Sequence changes in a minibinder against a Bacteroidota alpha/beta hydrolase

The target is an alpha/beta hydrolase from Bacteroidota.

Target sequence: MDEGYNVYAADWRGYGKSTGSPNYRGVLEDTEVAFKDFLDKTKTDSLKHIVYGMSLGGQLAIKITMDNQEHVDALVLDSALESAQKIAIDYAPFEFLKNRARHHPESFNQLYVGSRDIKSIRNIPKLIIHSANDLQVSISHGENLFKNANEPKTFWKTETSHIMTLRDEPKEAIKRINRLIQ

Starting binder sequence: MASEITKEAINAAIEQDENDSASVRKVKIWLSVVVDNSDQITKEYIEDVRASFEEQENDEDVIDLLDRIIEEF

This is the structural model for those sequences.
């Protein structure tokens, strides 16, 4: 199978821990350093650059793409959160807790917010993947990211589980990614 | 500084326990999501949550959980 592109996978797990400060700023700084290293290591080939984000890493993938648009040829999101505020609202077991989260957006990450930041990505093809059966992150997150995204964009509604698209449907995923970078 | 130690303390306090009530179980799951998605969990935030539960006049075991978390700040 043709592997004609370089992929940067944004994964928040493990970032910030090496600095002893696993906060949003530390995670973002580590991601920026790692992405710069990725660009340096791939700058001599002619292959396309794809940023891939899953779950919490989806917001980082959007942020890195927004800040590096001239170096990114496509953005792929699988099971991505639209925002920290929204997922906290989704999981709140009581209405008064949901209302508290609604009225206090400042309590949540403002350094990278998927639904806000995706609006600033222009002319980069985007594939947004979300399972209708995602029990951890509601498909409404992917739908809202898609709504806010600029063209070119496509939405792939799957029936798999949270973040399992590349494992469970690898051929279809590769086909759709190849279509993005044409 | 306190936020780093606080996250570790909160994560320890919210580990699932087979003896937890349904309300405590749901609050622990919710707190695990909040901890993963906020740098800004403060003592004041947890105290405000606790006050909200007191206004509802129920869930004493949730209040006990929140008191244990507040002690870690």
């Amino acid at each position: 199978m043709d592997e004609g592109y370089n992929v940067y996978a944004a994964d928040w797990r493990g970032y910030g821990k090496s600095t002893g400060s696993p906060n949003y700023r530390g995670v973002l700084e580590d991601t920026e350093v790692a992405f710069k290293d990725f660009l340096d290591k791939t700058k001599t080939d002619s292959l396309k650059h794809i940023v891939y984000g899953m779950s919490l890493g989806g917001q980082l993938a959007i942020k890195i793409t927004m800040d590096n648009q001239e170096h990114v040829d496509a953005l792929v999101l699988d099971s991505a959160l639209e925002s920290a505020q929204k997922i906290a609202i989704d999981y709140a077991p009581f209405e008064f807790l949901k209302n508290r989260a609604r009225h206090h957006p400042e309590s949540f990450n403002q350094l990278y917010v998927g639904s806000r930041d995706i609006k600033s990505i222009r002319n980069i093809p985007k594939l947004i993947i979300h399972s209708a059966n995602d029990l951890q992150v509601s498909i409404s997150h992917g739908e809202n990211l898609f709504k806010n995204a600029n063209e070119p964009k496509t939405f792939w509604k799957t029936e798999t589980s949270h973040i399992m698209t590349l494992r469970d449907e690898p051929k279809e995923a590769i086909k759709r990614i190849n279509r993005l970078i044409q | 500084m306190a936020s780093e130690i606080t996250k570790e303390a909160i994560n320890a306090a919210i580990e699932q326990d087979e003896n937890d009530s349904a309300s405590v179980r749901k609050v622990k799951i919710w707190l695990s999501v909040v901890v993963d998605n906020s740098d800004q969990i403060t003592k004041e935030y947890i105290e405000d949550v606790r006050a909200s539960f007191e206004e509802q006049e129920n869930d004493e075991d949730v209040i006990d959980l929140l008191d244990r978390i507040i002690e870690e700040f």

All structures and outcomes described here come from computation, and none from measurement.

The first mutant carries N37M in helix 2 of the binder, where Asn37 lies against target Ala84 and Ile87 and hydrogen-bonds through its backbone to Tyr24. Predicted binding is unchanged, so the starting design remains the baseline. Methionine keeps both nonpolar contacts, reaches target Leu56 and forms a backbone bond with Asn109 instead of Tyr24. Neighboring binder residues also exchange contacts, and the gains and losses may cancel.

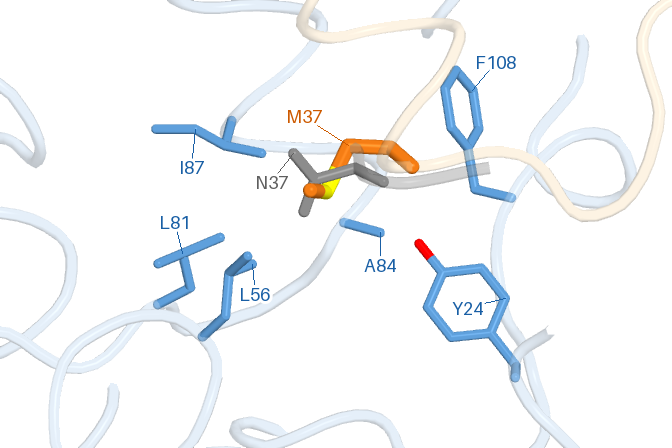
N37M near target Tyr24, Leu56, Ala84 and Ile87, with the old side chain gray, the new one orange and target residues blue. The close-ups each come from a single predicted structure, whose polar contacts are dashed; the description keeps to bonds found in a majority of the models.

E4Q/Q40H alters binder Glu4, a helix 1 residue without a consistent partner, and Gln40, a loop residue that grazes target Ser107. The pair leaves predicted binding about the same and is not kept. Gln4 brushes target Pro22 while His40 makes no lasting contact, apparently trading one marginal interaction for another.

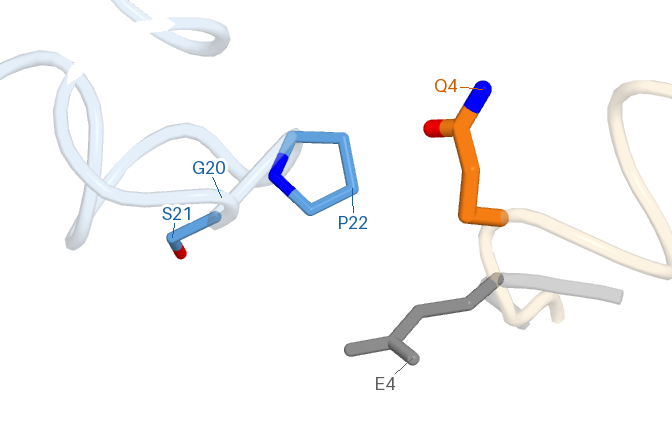
E4Q beside target Gly20, Ser21 and Pro22.

K26R replaces a helix 2 lysine that rests on target Pro93. Predicted binding improves, and this mutant becomes the baseline. Arg26 lies against target Tyr91 and the binder shifts, bringing its Trp30 and Val33 onto target Ala88. Binder Asn37 gains a backbone bond with target Asn109 but leaves Tyr24 and Ile87. Since the charge is conserved, the benefit may come from the new seating.

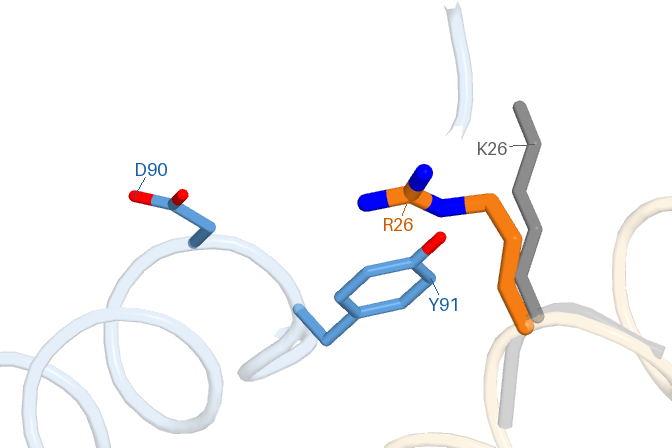
K26R near target Asp90 and Tyr91, with the old binder overlaid on the new pose.

W30F changes the helix 2 tryptophan that contacts target Ala88, Tyr91, Ala92, Pro93 and Leu97. Predicted binding is reduced, and tryptophan stays. Phenylalanine touches the same residues, so the contacts alone do not explain the loss. Its smaller ring probably covers this nonpolar patch less fully.

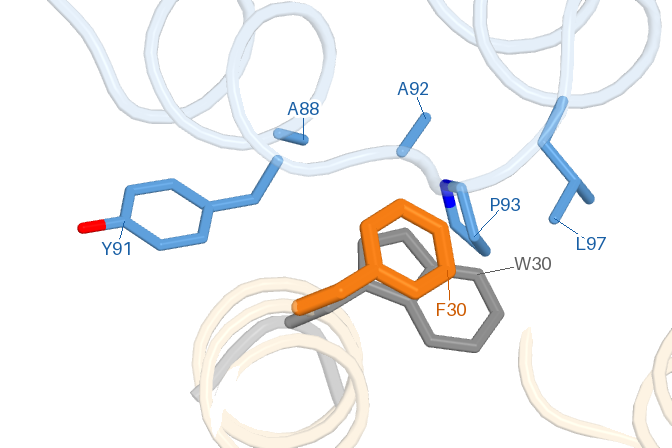
W30F among target Ala88, Tyr91, Ala92, Pro93 and Leu97.

In Q40R, arginine replaces the loop glutamine, which now sits against target Ser107. The change reduces predicted binding and is dropped. Arg40 finds no stable partner, and the binder moves: its Arg26 switches from target Tyr91 to Pro93, and its Trp30 and Val33 leave target Ala88. A long, charged side chain may be hard to accommodate here.

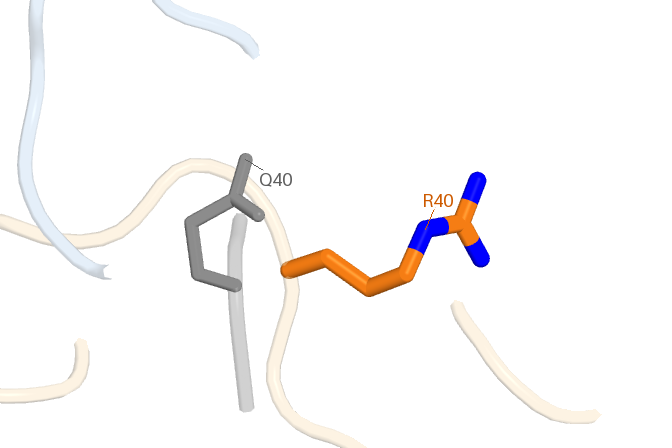
Q40R with the old binder overlaid on the new pose and no target residue near enough to draw.

F53Y adds a hydroxyl to binder Phe53, which meets target Pro93 and Phe94 from helix 3. There is no appreciable effect on predicted binding, and the baseline stands. Tyrosine has the same partners, suggesting that the ring does the work.

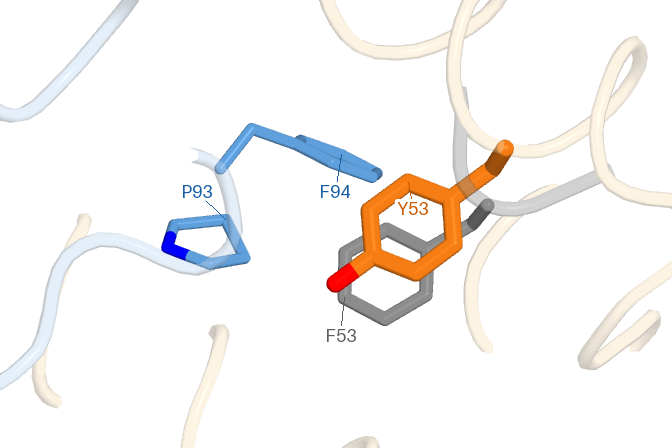
F53Y against target Pro93 and Phe94.

I29A/V49A shortens two binder side chains, Ile29 in helix 2 and Val49 in helix 3, which touch target Tyr91 and Leu97 respectively. Predicted binding is improved, and both changes join K26R in the baseline. Ala29 still meets Tyr91, whereas Ala49 only skims target Phe94, Phe96 and Leu97. Binder Val33 gains target Tyr91, binder Asp48 reaches target Phe96, and binder Gln40 bonds to the backbone of target Arg100, although some contacts lapse, including that of Arg26 with Tyr91. Smaller side chains may let the helices settle closer, but neither change can be credited alone.

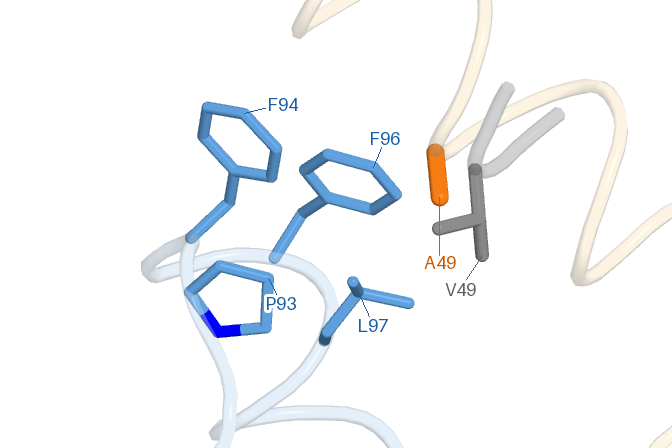
V49A near target Pro93, Phe94, Phe96 and Leu97.

W30F is tried on this baseline, where binder Trp30 covers target Tyr91, Ala92, Pro93 and Leu97. Predicted binding falls sharply, and the mutant is discarded. The binder cannot be placed reliably, so no new contacts can be assigned. The interface seems to depend heavily on the broad indole ring.

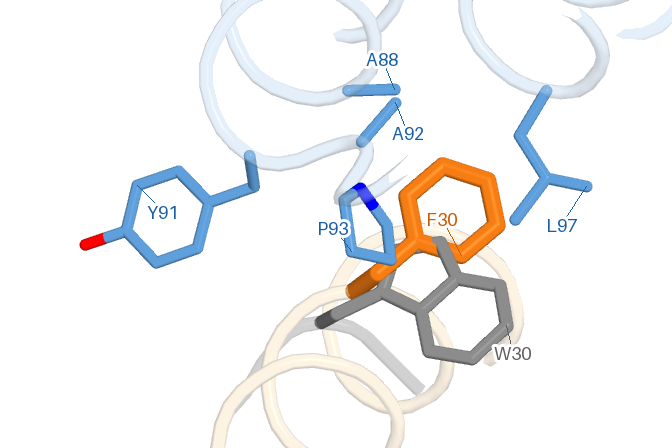
W30F with target Ala88, Tyr91, Ala92, Pro93 and Leu97.

S38A/D39E changes the binder loop, where Ser38 touches target Phe108 and Asp39 shares a backbone hydrogen bond with target Ser107. The result is a large reduction in predicted binding, and neither change is kept. Both interactions survive and both new residues reach target Tyr24, but binder Gln40 loses target Arg100 and Phe108. The loop may sit less favorably despite its added contacts, and either change could be responsible.

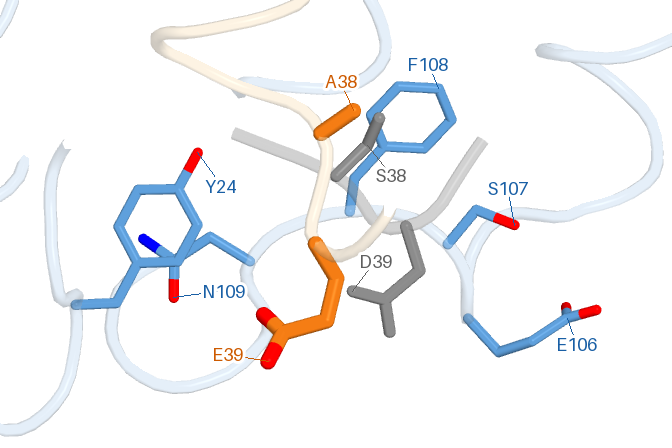
S38A/D39E beside target Tyr24, Ser107 and Phe108.

Q40Y replaces binder Gln40, which in this baseline hydrogen-bonds to target Ser107 and the Arg100 backbone and leans on Phe108. Predicted binding is greatly reduced, so glutamine remains. Tyr40 merely rests against Ser107. Its rigid, bulky ring probably fits poorly, giving up the glutamine's interactions with little in return.

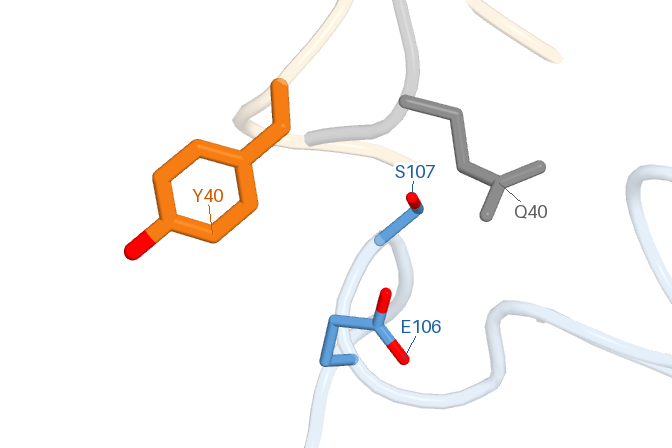
Q40Y near target Glu106 and Ser107, with the old binder overlaid on the new pose.

K7T shortens a helix 1 lysine that contacts target Pro22. Predicted binding holds level, and the change is not adopted. Thr7 lightly touches target Thr19, Gly20 and Ser21, with small gains and losses elsewhere. This edge of the interface appears to contribute little.

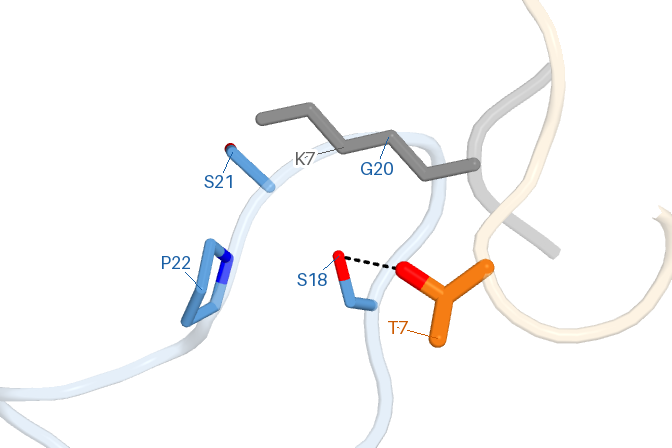
K7T near target Ser18, Gly20, Ser21 and Pro22.

Q40L puts leucine in place of the loop glutamine that engages target Arg100, Ser107 and Phe108. Predicted binding is unchanged, and the baseline keeps glutamine. Leu40 loses the hydrogen bonds but nestles among target Ala101, His104, Ser107 and Phe108. Nonpolar packing evidently may substitute for those bonds, which suggests that fit matters more than polarity here.

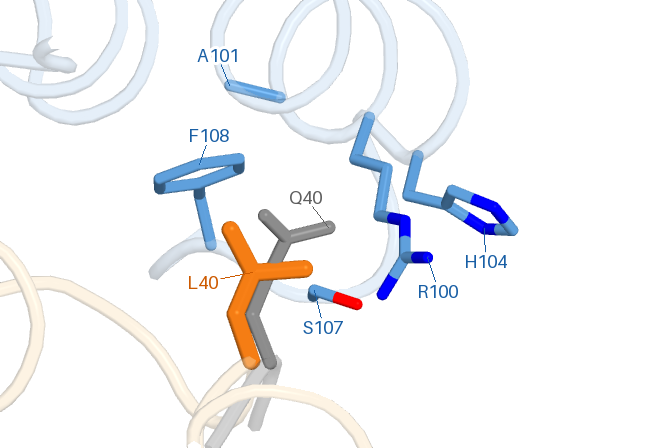
Q40L among target Arg100, Ala101, His104, Ser107 and Phe108.

F53Y is repeated with the two alanines present and binder Phe53 still against target Pro93 and Phe94. The mutant matches the baseline in predicted binding and is not carried forward. Tyr53 preserves both contacts, so the hydroxyl again seems to be tolerated without adding anything.

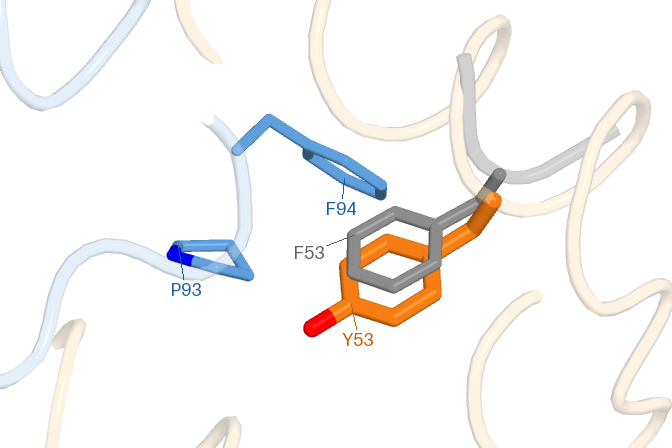
F53Y beside target Pro93 and Phe94.

V35T/F53D alters binder Val35, which grazes target Pro22 from helix 2, and Phe53, the partner of target Pro93 and Phe94. Predicted binding drops steeply, and the pair is set aside. Thr35 has no persistent contact, Asp53 retains only Phe94, and binder Gln40 loses target Arg100 and Phe108. Placing a carboxylate on a nonpolar surface is the likelier cause, though the two changes are not tested separately.

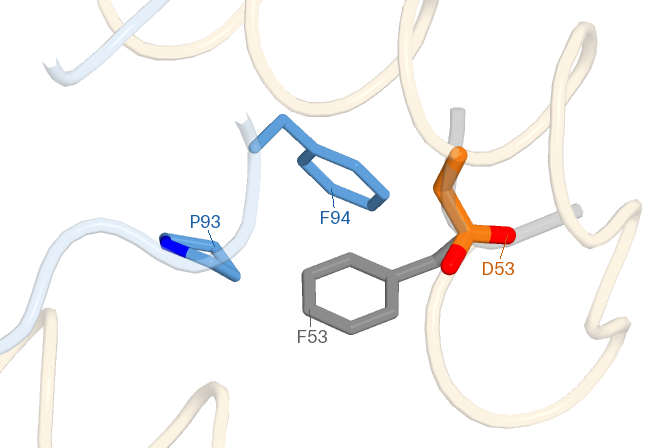
F53D next to target Pro93 and Phe94.

N37E replaces binder Asn37, which now touches target Ala84 and pairs backbone to backbone with Asn109. This improves predicted binding, and the change enters the baseline. Glu37 keeps both interactions and adds a further hydrogen bond to target Asn109. The longer side chain plausibly brings an acceptor within better reach of that residue.

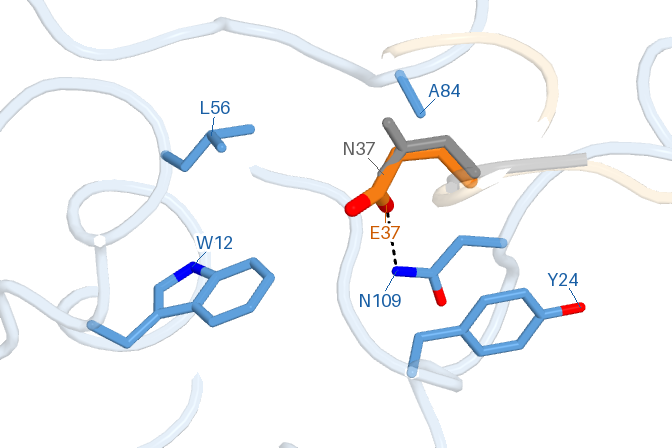
N37E near target Tyr24, Leu56, Ala84 and Asn109.

W30F is made with Glu37 in place, while binder Trp30 still lies over target Tyr91, Ala92, Pro93 and Leu97. Predicted binding is strongly reduced, and tryptophan is retained. Phe30 keeps these partners and adds target Ala88, while a distant hydrogen bond between binder Glu4 and target Ser21 disappears. The local contacts do not account for the loss, but reductions on three baselines point to the value of the larger ring.

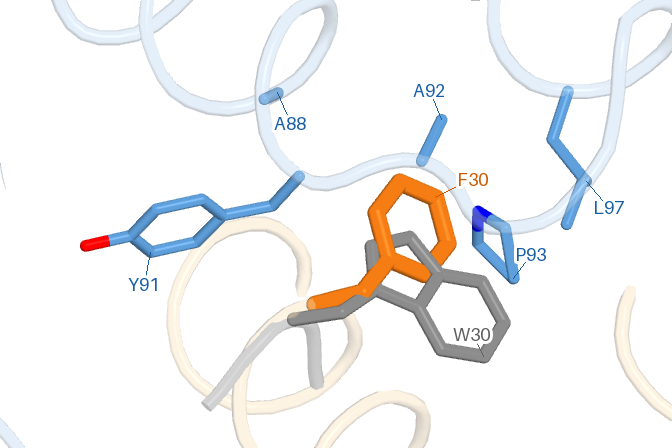
W30F against target Ala88, Tyr91, Ala92, Pro93 and Leu97.

D64A removes a charge from binder helix 4, where Asp64 has no regular contact with the target. Predicted binding stays the same, as does the baseline. Ala64 is likewise unengaged, which probably explains the lack of effect.

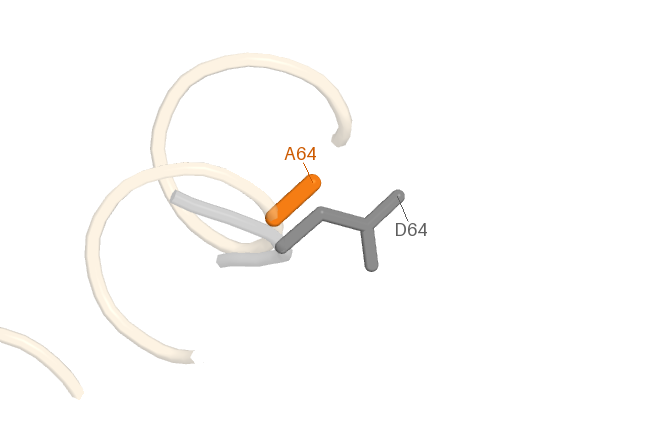
D64A, with no target residue close enough to be shown.

E37D/A49G shortens binder Glu37, which engages target Ala84 and Asn109, and Ala49, which skims target Phe94, Phe96 and Leu97. A large reduction in predicted binding follows, and the mutant is rejected. No dependable bound arrangement emerges. Aspartate may be too short to bond as glutamate does, and glycine may destabilize helix 3, but their effects cannot be separated.

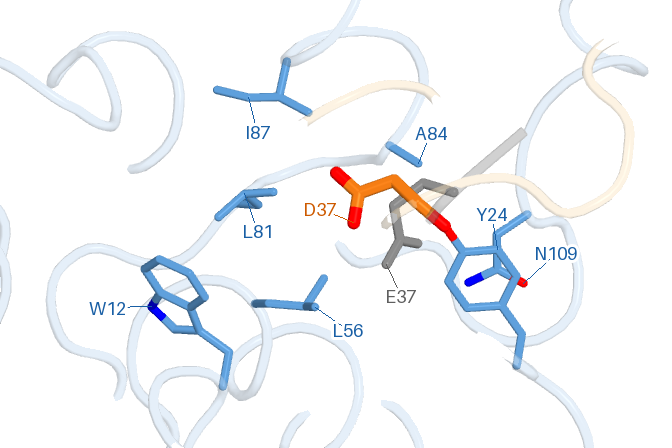
E37D near target Tyr24, Leu56, Ala84, Ile87 and Asn109.

The best design overall is K26R/I29A/N37E/V49A. Its predicted binding is greatly improved over the start, and its interface is modelled with confidence.

Final binder sequence: MASEITKEAINAAIEQDENDSASVRRVKAWLSVVVDESDQITKEYIEDARASFEEQENDEDVIDLLDRIIEEF

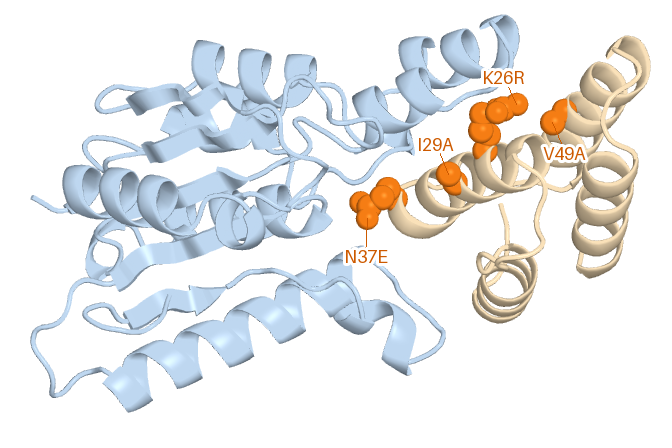
The whole final complex, with the target pale blue, the binder pale orange and side chains that differ from the start as orange spheres.

The predictions favor a binder that covers the target's nonpolar surface from Ile87 to Leu97. Binder position 30 calls for tryptophan over target Tyr91, Ala92, Pro93 and Leu97, flanked by binder Val33 on target Ile87, Ala88 and Tyr91. Position 53 suits an aromatic ring, either phenylalanine or tyrosine, against target Pro93 and Phe94. Nearby, binder Tyr45, Ser52 and Gln56 extend the coverage, and binder Asp48 forms a salt bridge with target Arg100, although these positions are untested. Alanines at binder positions 29 and 49 are favored as a pair, and arginine at 26 helps when introduced, though it has no steady contact in the final complex.

Along target Ser107 to Asn109, the predictions favor glutamate at binder position 37 and a loop that keeps Ser38 and Asp39, with either a hydrogen-bonding glutamine or a well-packed leucine at 40. The changes tried at binder positions 4, 7 and 64 make little difference. The predictions argue against phenylalanine at 30, arginine or tyrosine at 40, and the combinations S38A/D39E, V35T/F53D and E37D/A49G.